A histidine in one strand of the DUF2158 domain-containing protein lay amid the site covered by a designed nanobody, with hydrophobic side chains nearby and charged ones around them. All structures described here were computed, and the effects on binding were estimated from those models rather than measured.

Target sequence: MHYLKMLETKMLKPADVVCLKSGGFKMTVSDSTETHAKCIWHDKEGVLHEESFSIDLLEIAESKSGMLCRPRK

Starting nanobody: QVQLQESGGGLVQAGGSLRLSCAASGSTSNILSMGWYRQAPGKEREFVATIMFSGITWYADSVKGRFTISRDNAKNTVYLQMNSLKPEDTAVYYCAVYILSSSRGGRIEEYWGQGTQVTVSS

The two are predicted to dock like this:
């Protein structure tokens, strides 16, 4: 059971650029575990945010250009 | 602790260029981002540009295409190349650096320079 979840775990590492699968700002991974990634980003006003997300909610950004990721359908 | 030294400001004619520099020294092993903010007289401080340690850059809409942020990791120095300057770019420009203190479990610390004046004459 849990081994299937581990097989679905993304291999995220510091400096990886990620987005929420729902879209939003591109974020930089500062730290990660097998299940979660600590992500940092600046918003449009330049304020730095930090939040931990389940890796299952994240995807590697397709492009480093631009501020935003497109949501998946 | 971290000290920031800004340089490169000055007086320039509209259409001209300036290059700002901000050198970070001290406990700089875990810089997460470096950036530039500006404050014109009578206005709130506003975001200009940042660069993340991942290499991602962000720009305020008002400066896109005219300003370029970059960094030299060996020198812990961030640069802002400002081209096609307009009178509305006149402001004090502040360098800001965000650092993860003491390890991965530490807190994010925010450091600011004293600011450098940029004046763009028409």
């Amino acid at each position: 059971m849990h081994y299937l979840k581990m097989l679905e775990t993304k291999m995220l590492k510091p400096a990886d650029v990620v987005c929420l699968k729902s879209g939003g700002f591109k974020m930089t991974v500062s730290d990660s575990t097998e299940t979660h990634a600590k992500c940092i980003w600046h918003d449009k006003e330049g304020v730095l945010h930090e939040e931990s997300f389940s890796i299952d909610l994240l995807e590697i950004a397709e492009s480093k250009s631009g501020m935003l990721c497109r949501p998946r359908k | 602790q971290v000290q920031l030294q800004e340089s490169g400001g000055g007086l320039v004619q509209a259409g001209g260029s300036l290059r700002l520099s901000c050198a970070a020294s001290g406990s700089t092993s875990n810089i997460l981002s470096m950036g530039w903010y500006r404050q014109a007289p009578g206005k709130e401080r506003e975001f200009v540009a940042t660069i993340m340690f991942s290499g991602i850059t962000w720009y305020a809409d008002s400066v896109k295409g005219r300003f370029t942020i970059s960094r030299d990791n060996a020198k812990n120095t961030v640069y802002l190349q400002m081209n096609s300057l307009k009178p509305e770019d006149t402001a004090v420009y502040y360098c800001a650096v965000y650092i993860l203190s003491s390890s991965r479990g530490g807190r994010i610390e925010e450091y600011w320079g004293q600011g450098t004046q940029v004046t763009v004459s028409s």

Residues are numbered sequentially along each chain, not by an antibody scheme. At the start, the histidine, target H42, formed a hydrogen bond with S33 in the binder's CDR1 and lay against T50 and M52 in CDR2 and Y98 in CDR3. Each mutant changed only the binder, and was built from and compared with the best design so far.

The first mutant combined M52->N and I56->F in CDR2, where methionine had touched target I40 and H42, and isoleucine target V17. Predicted binding was far weaker, and no reliable complex emerged. Either a polar amide beside I40 or a bulky ring beside V17 could have been responsible.

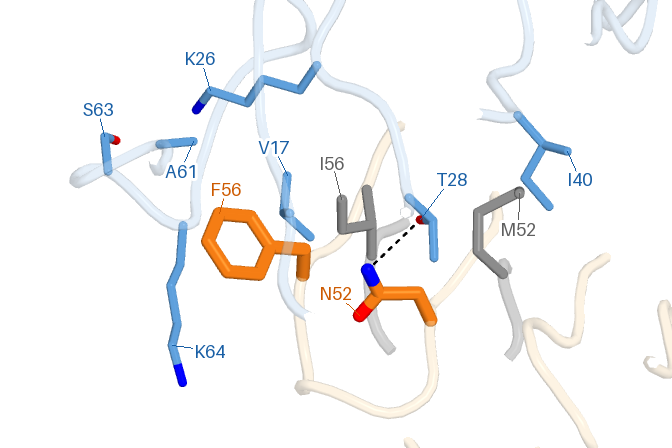
M52->N and I56->F near target V17, T28 and I40, with old side chains gray, new ones orange and target residues blue. In every panel, a dashed line is a polar contact in that particular model; a bond that most other predictions lack is treated as absent in the text.

Next came W58->N in CDR2 and S102->R in CDR3. The tryptophan had rested on target M67, while the serine had no lasting contact. The modelled interface improved, and both changes were kept. N58 still met M67 and R102 only grazed target S30 and D31, so the contacts did not explain the gain.

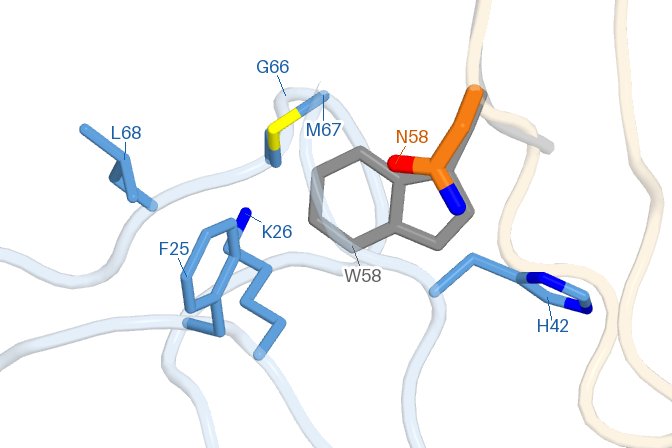
W58->N near target K26, H42 and M67.

N58->Y then replaced that asparagine, whose partner was target M67. The change was predicted to boost binding and was carried forward. Tyrosine lay against target W41, H42 and M67 and hydrogen-bonded to the backbone of target K26. A broad ring with a polar tip apparently suited this spot, outweighing a lost hydrogen bond between the binder's S54 backbone and target K64.

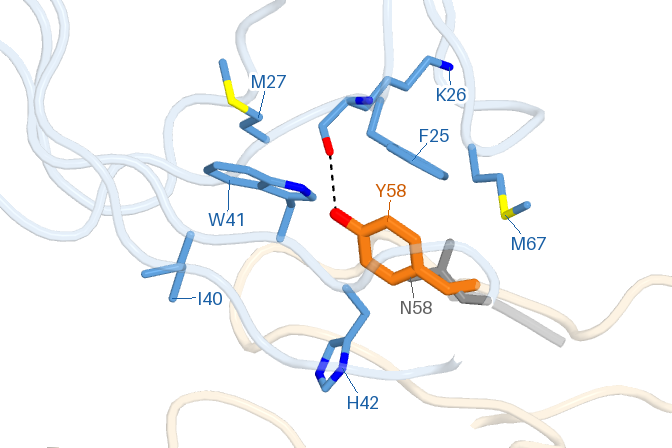
N58->Y among target K26, W41, H42 and M67.

F53->H altered a CDR2 ring that covered target A15, T28 and I40. This mutant scored below the best design so far. Histidine kept A15 and T28 but lost I40, suggesting that the smaller, more polar ring fitted this largely nonpolar patch less well.

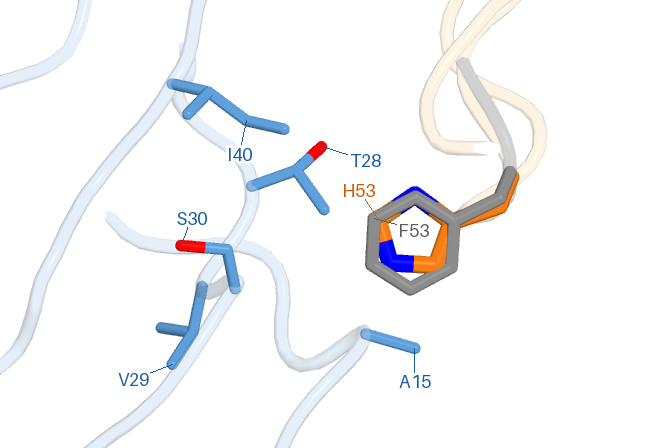
F53->H beside target A15, T28 and I40.

F53->Y, at the same patch, was paired with T50->N, whose threonine touched target H42. The modelled interface deteriorated. N50 stayed against H42, and Y53 gained a hydrogen bond to the backbone of target V29 but left I40. The new bond may have been a poor exchange for hydrophobic contact, although N50 could also have contributed.

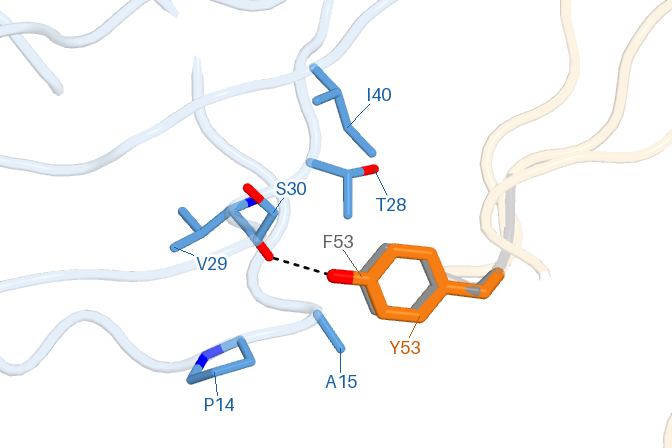
F53->Y near target A15, T28, V29 and I40.

S33->N and Y98->T replaced the serine hydrogen-bonded to target H42 and the tyrosine lying on target H42 and L48. The pair was predicted to destabilize the complex severely, and the model found no dependable binding position. Disturbing H42's partners in both loops at once was a plausible cause.

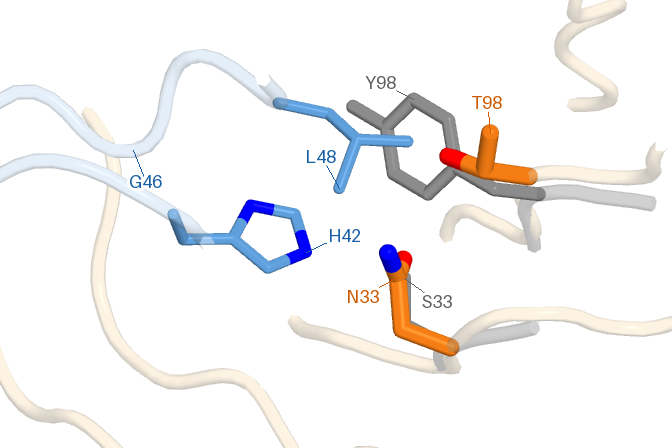
S33->N and Y98->T laid onto the earlier design's pose, near target H42, G46 and L48.

Another mutant joined S33->N, again at the bond to target H42, with Y58->R, at the ring contacting target K26, W41, H42 and M67. It scored far below the best design so far, without a trustworthy complex. Asparagine may have been too long for the serine's place, or arginine a poor substitute for the ring.

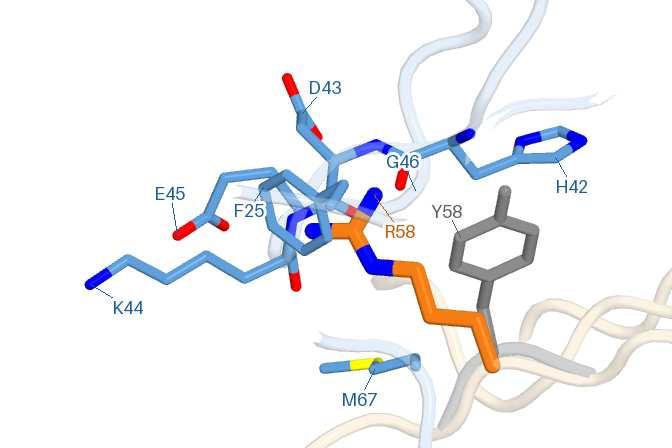
Y58->R laid onto the earlier design's pose, near target F25, H42 and M67.

Y59->N changed a CDR2 residue that only brushed target M67, while Y98->K replaced the ring on target H42 and L48. Predicted binding was weaker. Both new residues retained those partners, so the contacts gave no clear reason, though a flexible, charged lysine might have covered L48 less well.

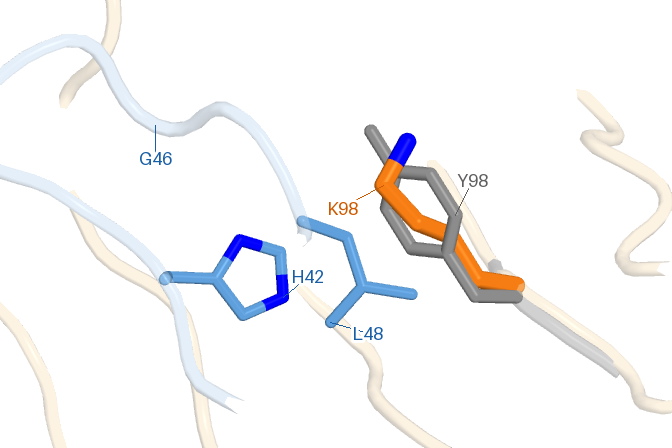
Y98->K near target H42, G46 and L48.

Y59->F, at the same glancing contact with target M67, accompanied I108->V in CDR3, where isoleucine lay against target L48 and E50. Predicted binding was essentially unchanged, and the mutant was not kept. F59 still brushed M67, and the shorter valine hardly reached L48 and E50. Both positions seemed to tolerate conservative changes.

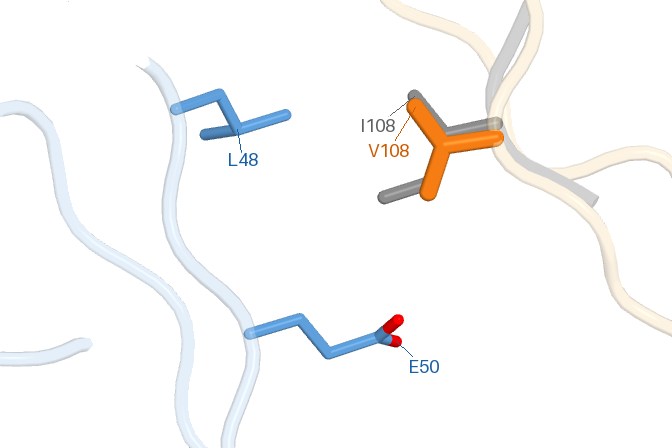
I108->V beside target L48 and E50.

Y58->A and Y98->R exchanged the tyrosine on target K26, W41, H42 and M67 and the one on target H42 and L48. Together they were predicted to diminish binding. A58 touched only M67 and R98 only L48. The binder's S33 and M52 made added contact with H42, but apparently could not replace the rings.

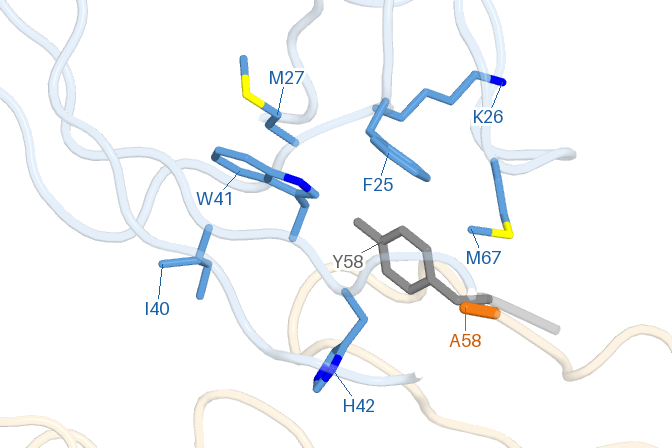
Y58->A near target K26, W41, H42 and M67.

F53->Y, over target A15, T28 and I40, was next combined with Y98->L, over target H42 and L48. The modelled interface deteriorated sharply. Y53 again traded I40 for a bond to the target V29 backbone, L98 lost H42, and framework Y37 no longer lay against target G46. These losses probably added up.

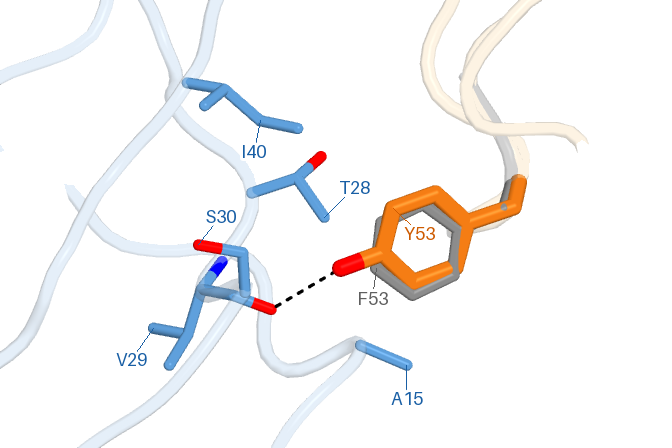
F53->Y beside target A15, T28, V29 and I40.

S33->G removed the hydroxyl bonded to target H42, and Y58->N removed the ring spanning target W41, H42 and M67 along with its bond to K26. Predicted binding was much weaker, with no credible docked structure. Because an earlier design had bound in the model with N58, losing the serine probably compounded the cost of losing the tyrosine.

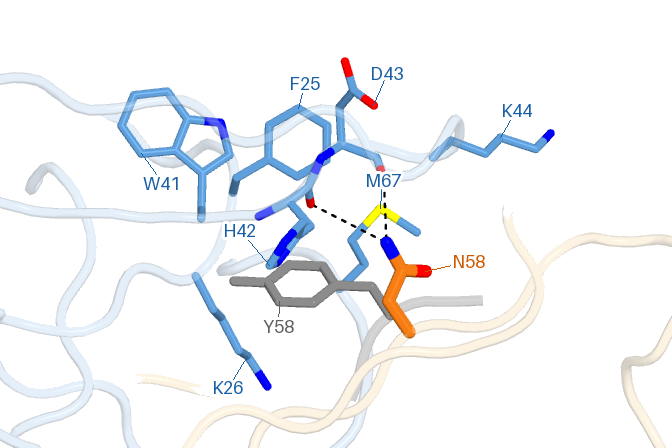
Y58->N near target K26, W41, H42 and M67.

S54->D changed a CDR2 serine that touched target A15 and hydrogen-bonded to target T28. With it came Y58->S, at the ring on target K26, W41, H42 and M67. The mutant scored far below the best design so far. D54 preserved the serine's contacts, whereas S58 merely skimmed H42 and M67. The missing ring was the visible loss, though the added charge may also have mattered.

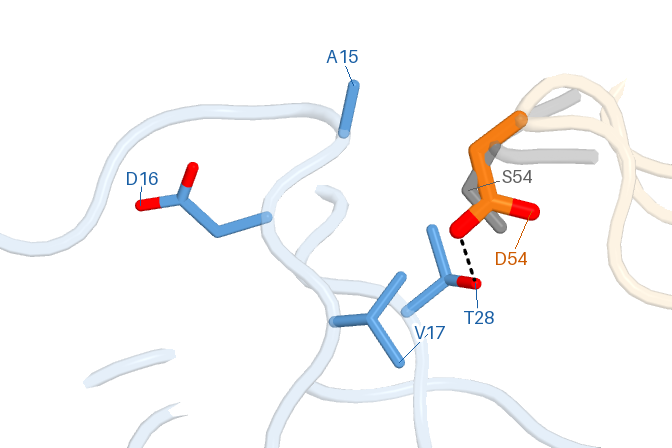
S54->D near target A15, D16, V17 and T28.

S54->R, at the contact with target A15 and T28, was paired with I108->V, beside target L48 and E50. The changes were predicted to diminish binding greatly. R54 bonded to the A15 backbone but abandoned T28, and V108 kept only L48. Since V108 had been tolerated earlier, the bulky arginine was the likelier cause.

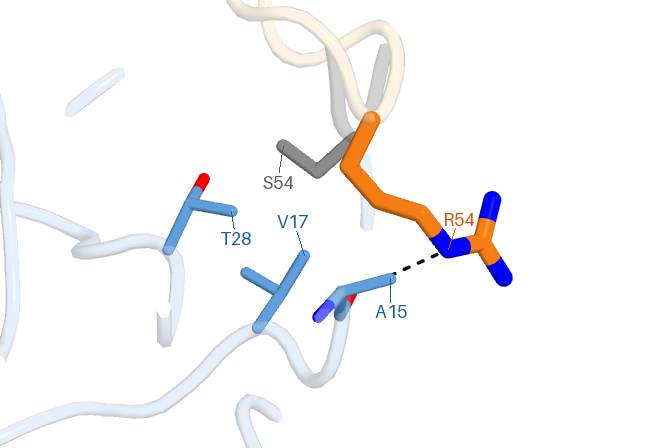
S54->R near target A15, V17 and T28.

Y59->V replaced the tyrosine brushing target M67, and L100->R replaced a CDR3 leucine with no persistent target contact. Predicted binding was stronger, and both changes were adopted. V59 remained marginal, while R100 formed a salt bridge with target E50 and a hydrogen bond with target S30. These probably outweighed repulsion from nearby target K38, although neither change was tested alone.

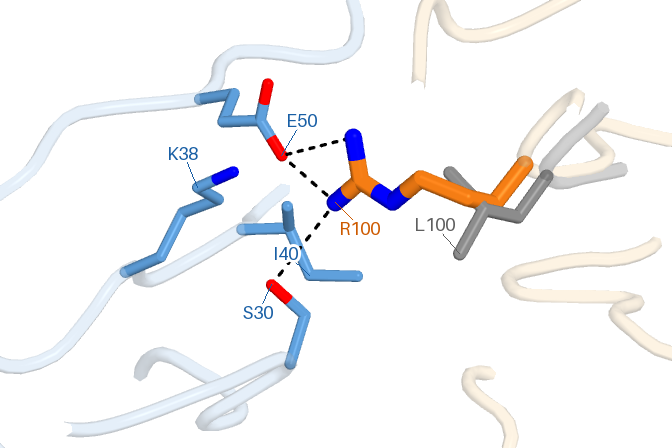
L100->R among target S30, K38, I40 and E50.

Y58->F removed the hydroxyl from the ring bonded to the target K26 backbone, and Y98->L replaced the ring on target H42 and L48. The modelled interface deteriorated. F58 lay against target F25, W41, H42 and M67 but lacked the hydrogen bond, and L98 touched only L48. Hydrophobic contact alone seemed insufficient at one or both positions.

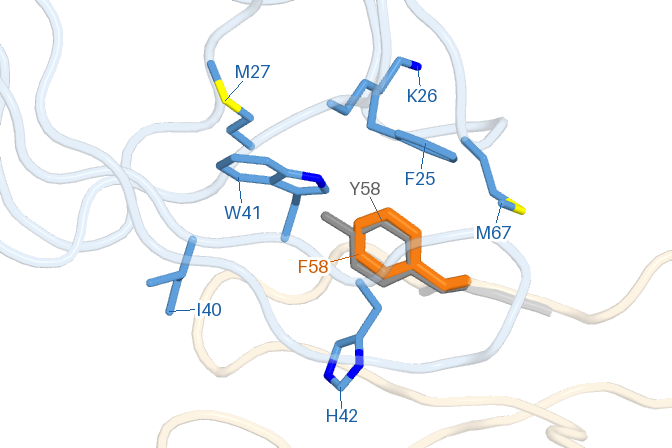
Y58->F near target F25, K26, W41, H42 and M67.

L32->I altered a CDR1 contact with target I40, alongside Y98->E at target H42 and L48. The pair was predicted to destabilize the complex greatly, leaving its arrangement uncertain. A carboxylate beside L48 and near target E50 was plausibly unfavorable, but the different branching of I32 could not be excluded.

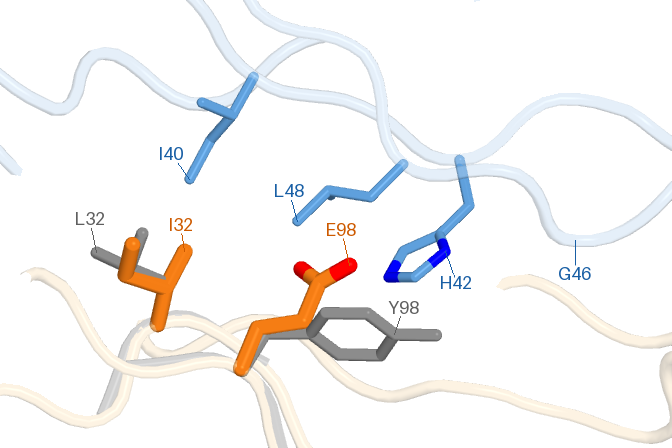
L32->I and Y98->E laid onto the earlier design's pose, near target I40, H42, G46 and L48.

F53->I replaced the ring that by now covered target P14, A15, T28 and I40, and Y98->K replaced the one on target H42 and L48. This mutant scored below the best design so far. I53 lost I40 and K98 lost H42. Isoleucine's failure to reach I40 suggested that shape mattered at position 53 as well as hydrophobicity.

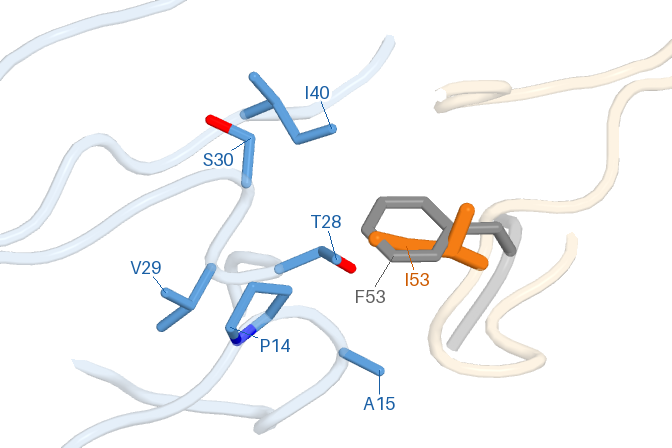
F53->I near target P14, A15, T28 and I40.

S33->L and Y58->V put aliphatic side chains in place of the residues hydrogen-bonded to target H42 and the target K26 backbone. Predicted binding was far weaker. L33 touched target H42 and L48, and V58 touched H42 and M67, but both bonds were gone, despite a new one from binder T50 to H42. Binder F53 also left target I40 and Y98 left H42, suggesting that the disturbance spread across the interface.

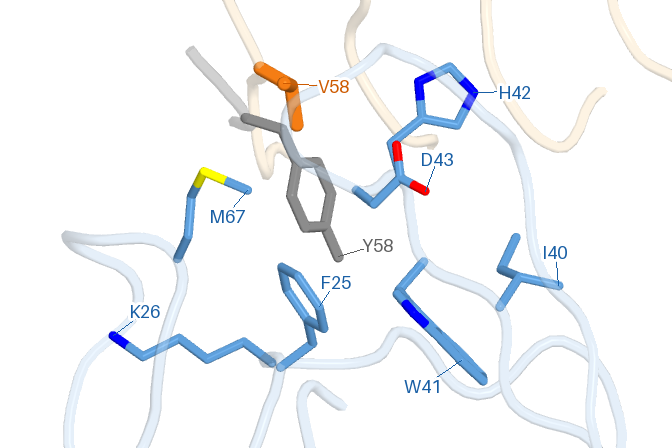
Y58->V near target K26, W41, H42 and M67.

The best design overall was therefore the mutant that introduced V59 and R100 while inheriting Y58 and R102. Its complex was modelled with confidence, and its predicted binding was far stronger than that of the starting nanobody.

Final nanobody: QVQLQESGGGLVQAGGSLRLSCAASGSTSNILSMGWYRQAPGKEREFVATIMFSGITYVADSVKGRFTISRDNAKNTVYLQMNSLKPEDTAVYYCAVYIRSRSRGGRIEEYWGQGTQVTVSS

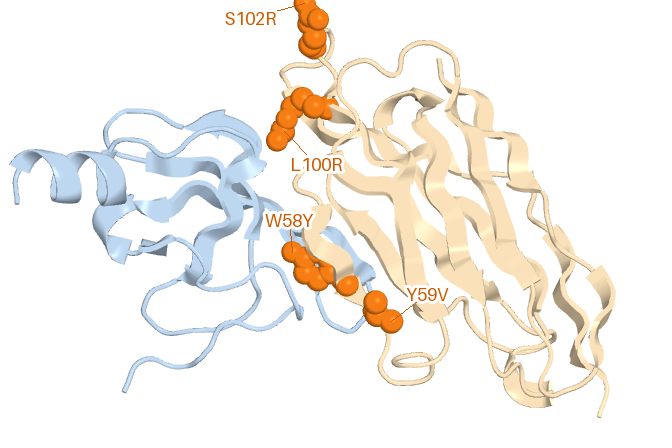
The whole final complex, with the target pale blue, the binder pale orange and side chains that differ from the start as orange spheres.

The predictions favored a binder that surrounded target H42 with a small hydrogen-bonding serine at position 33 and tyrosines at 58 and 98. The evidence was clearest for Y58, whose ring covered target W41, H42 and M67 while its hydroxyl could reach the K26 backbone. S33 and Y98 were changed only alongside other residues, but every such mutant had weaker predicted binding.

Elsewhere, the models favored phenylalanine at binder position 53, the only residue tried there that reached target I40, and, less certainly, a small serine at 54 beside target T28. A long, positive side chain at 100 appeared to suit target E50 and S30, while position 59 tolerated different hydrophobic residues. Binder L32, M52 and I56 supplied further hydrophobic contact, and framework Y37 and F47 met the target around G46. The predictions argued against removing the interface rings, placing a charge at binder position 98, or giving up the hydrogen bonds to target H42 and K26 for hydrophobic contact alone.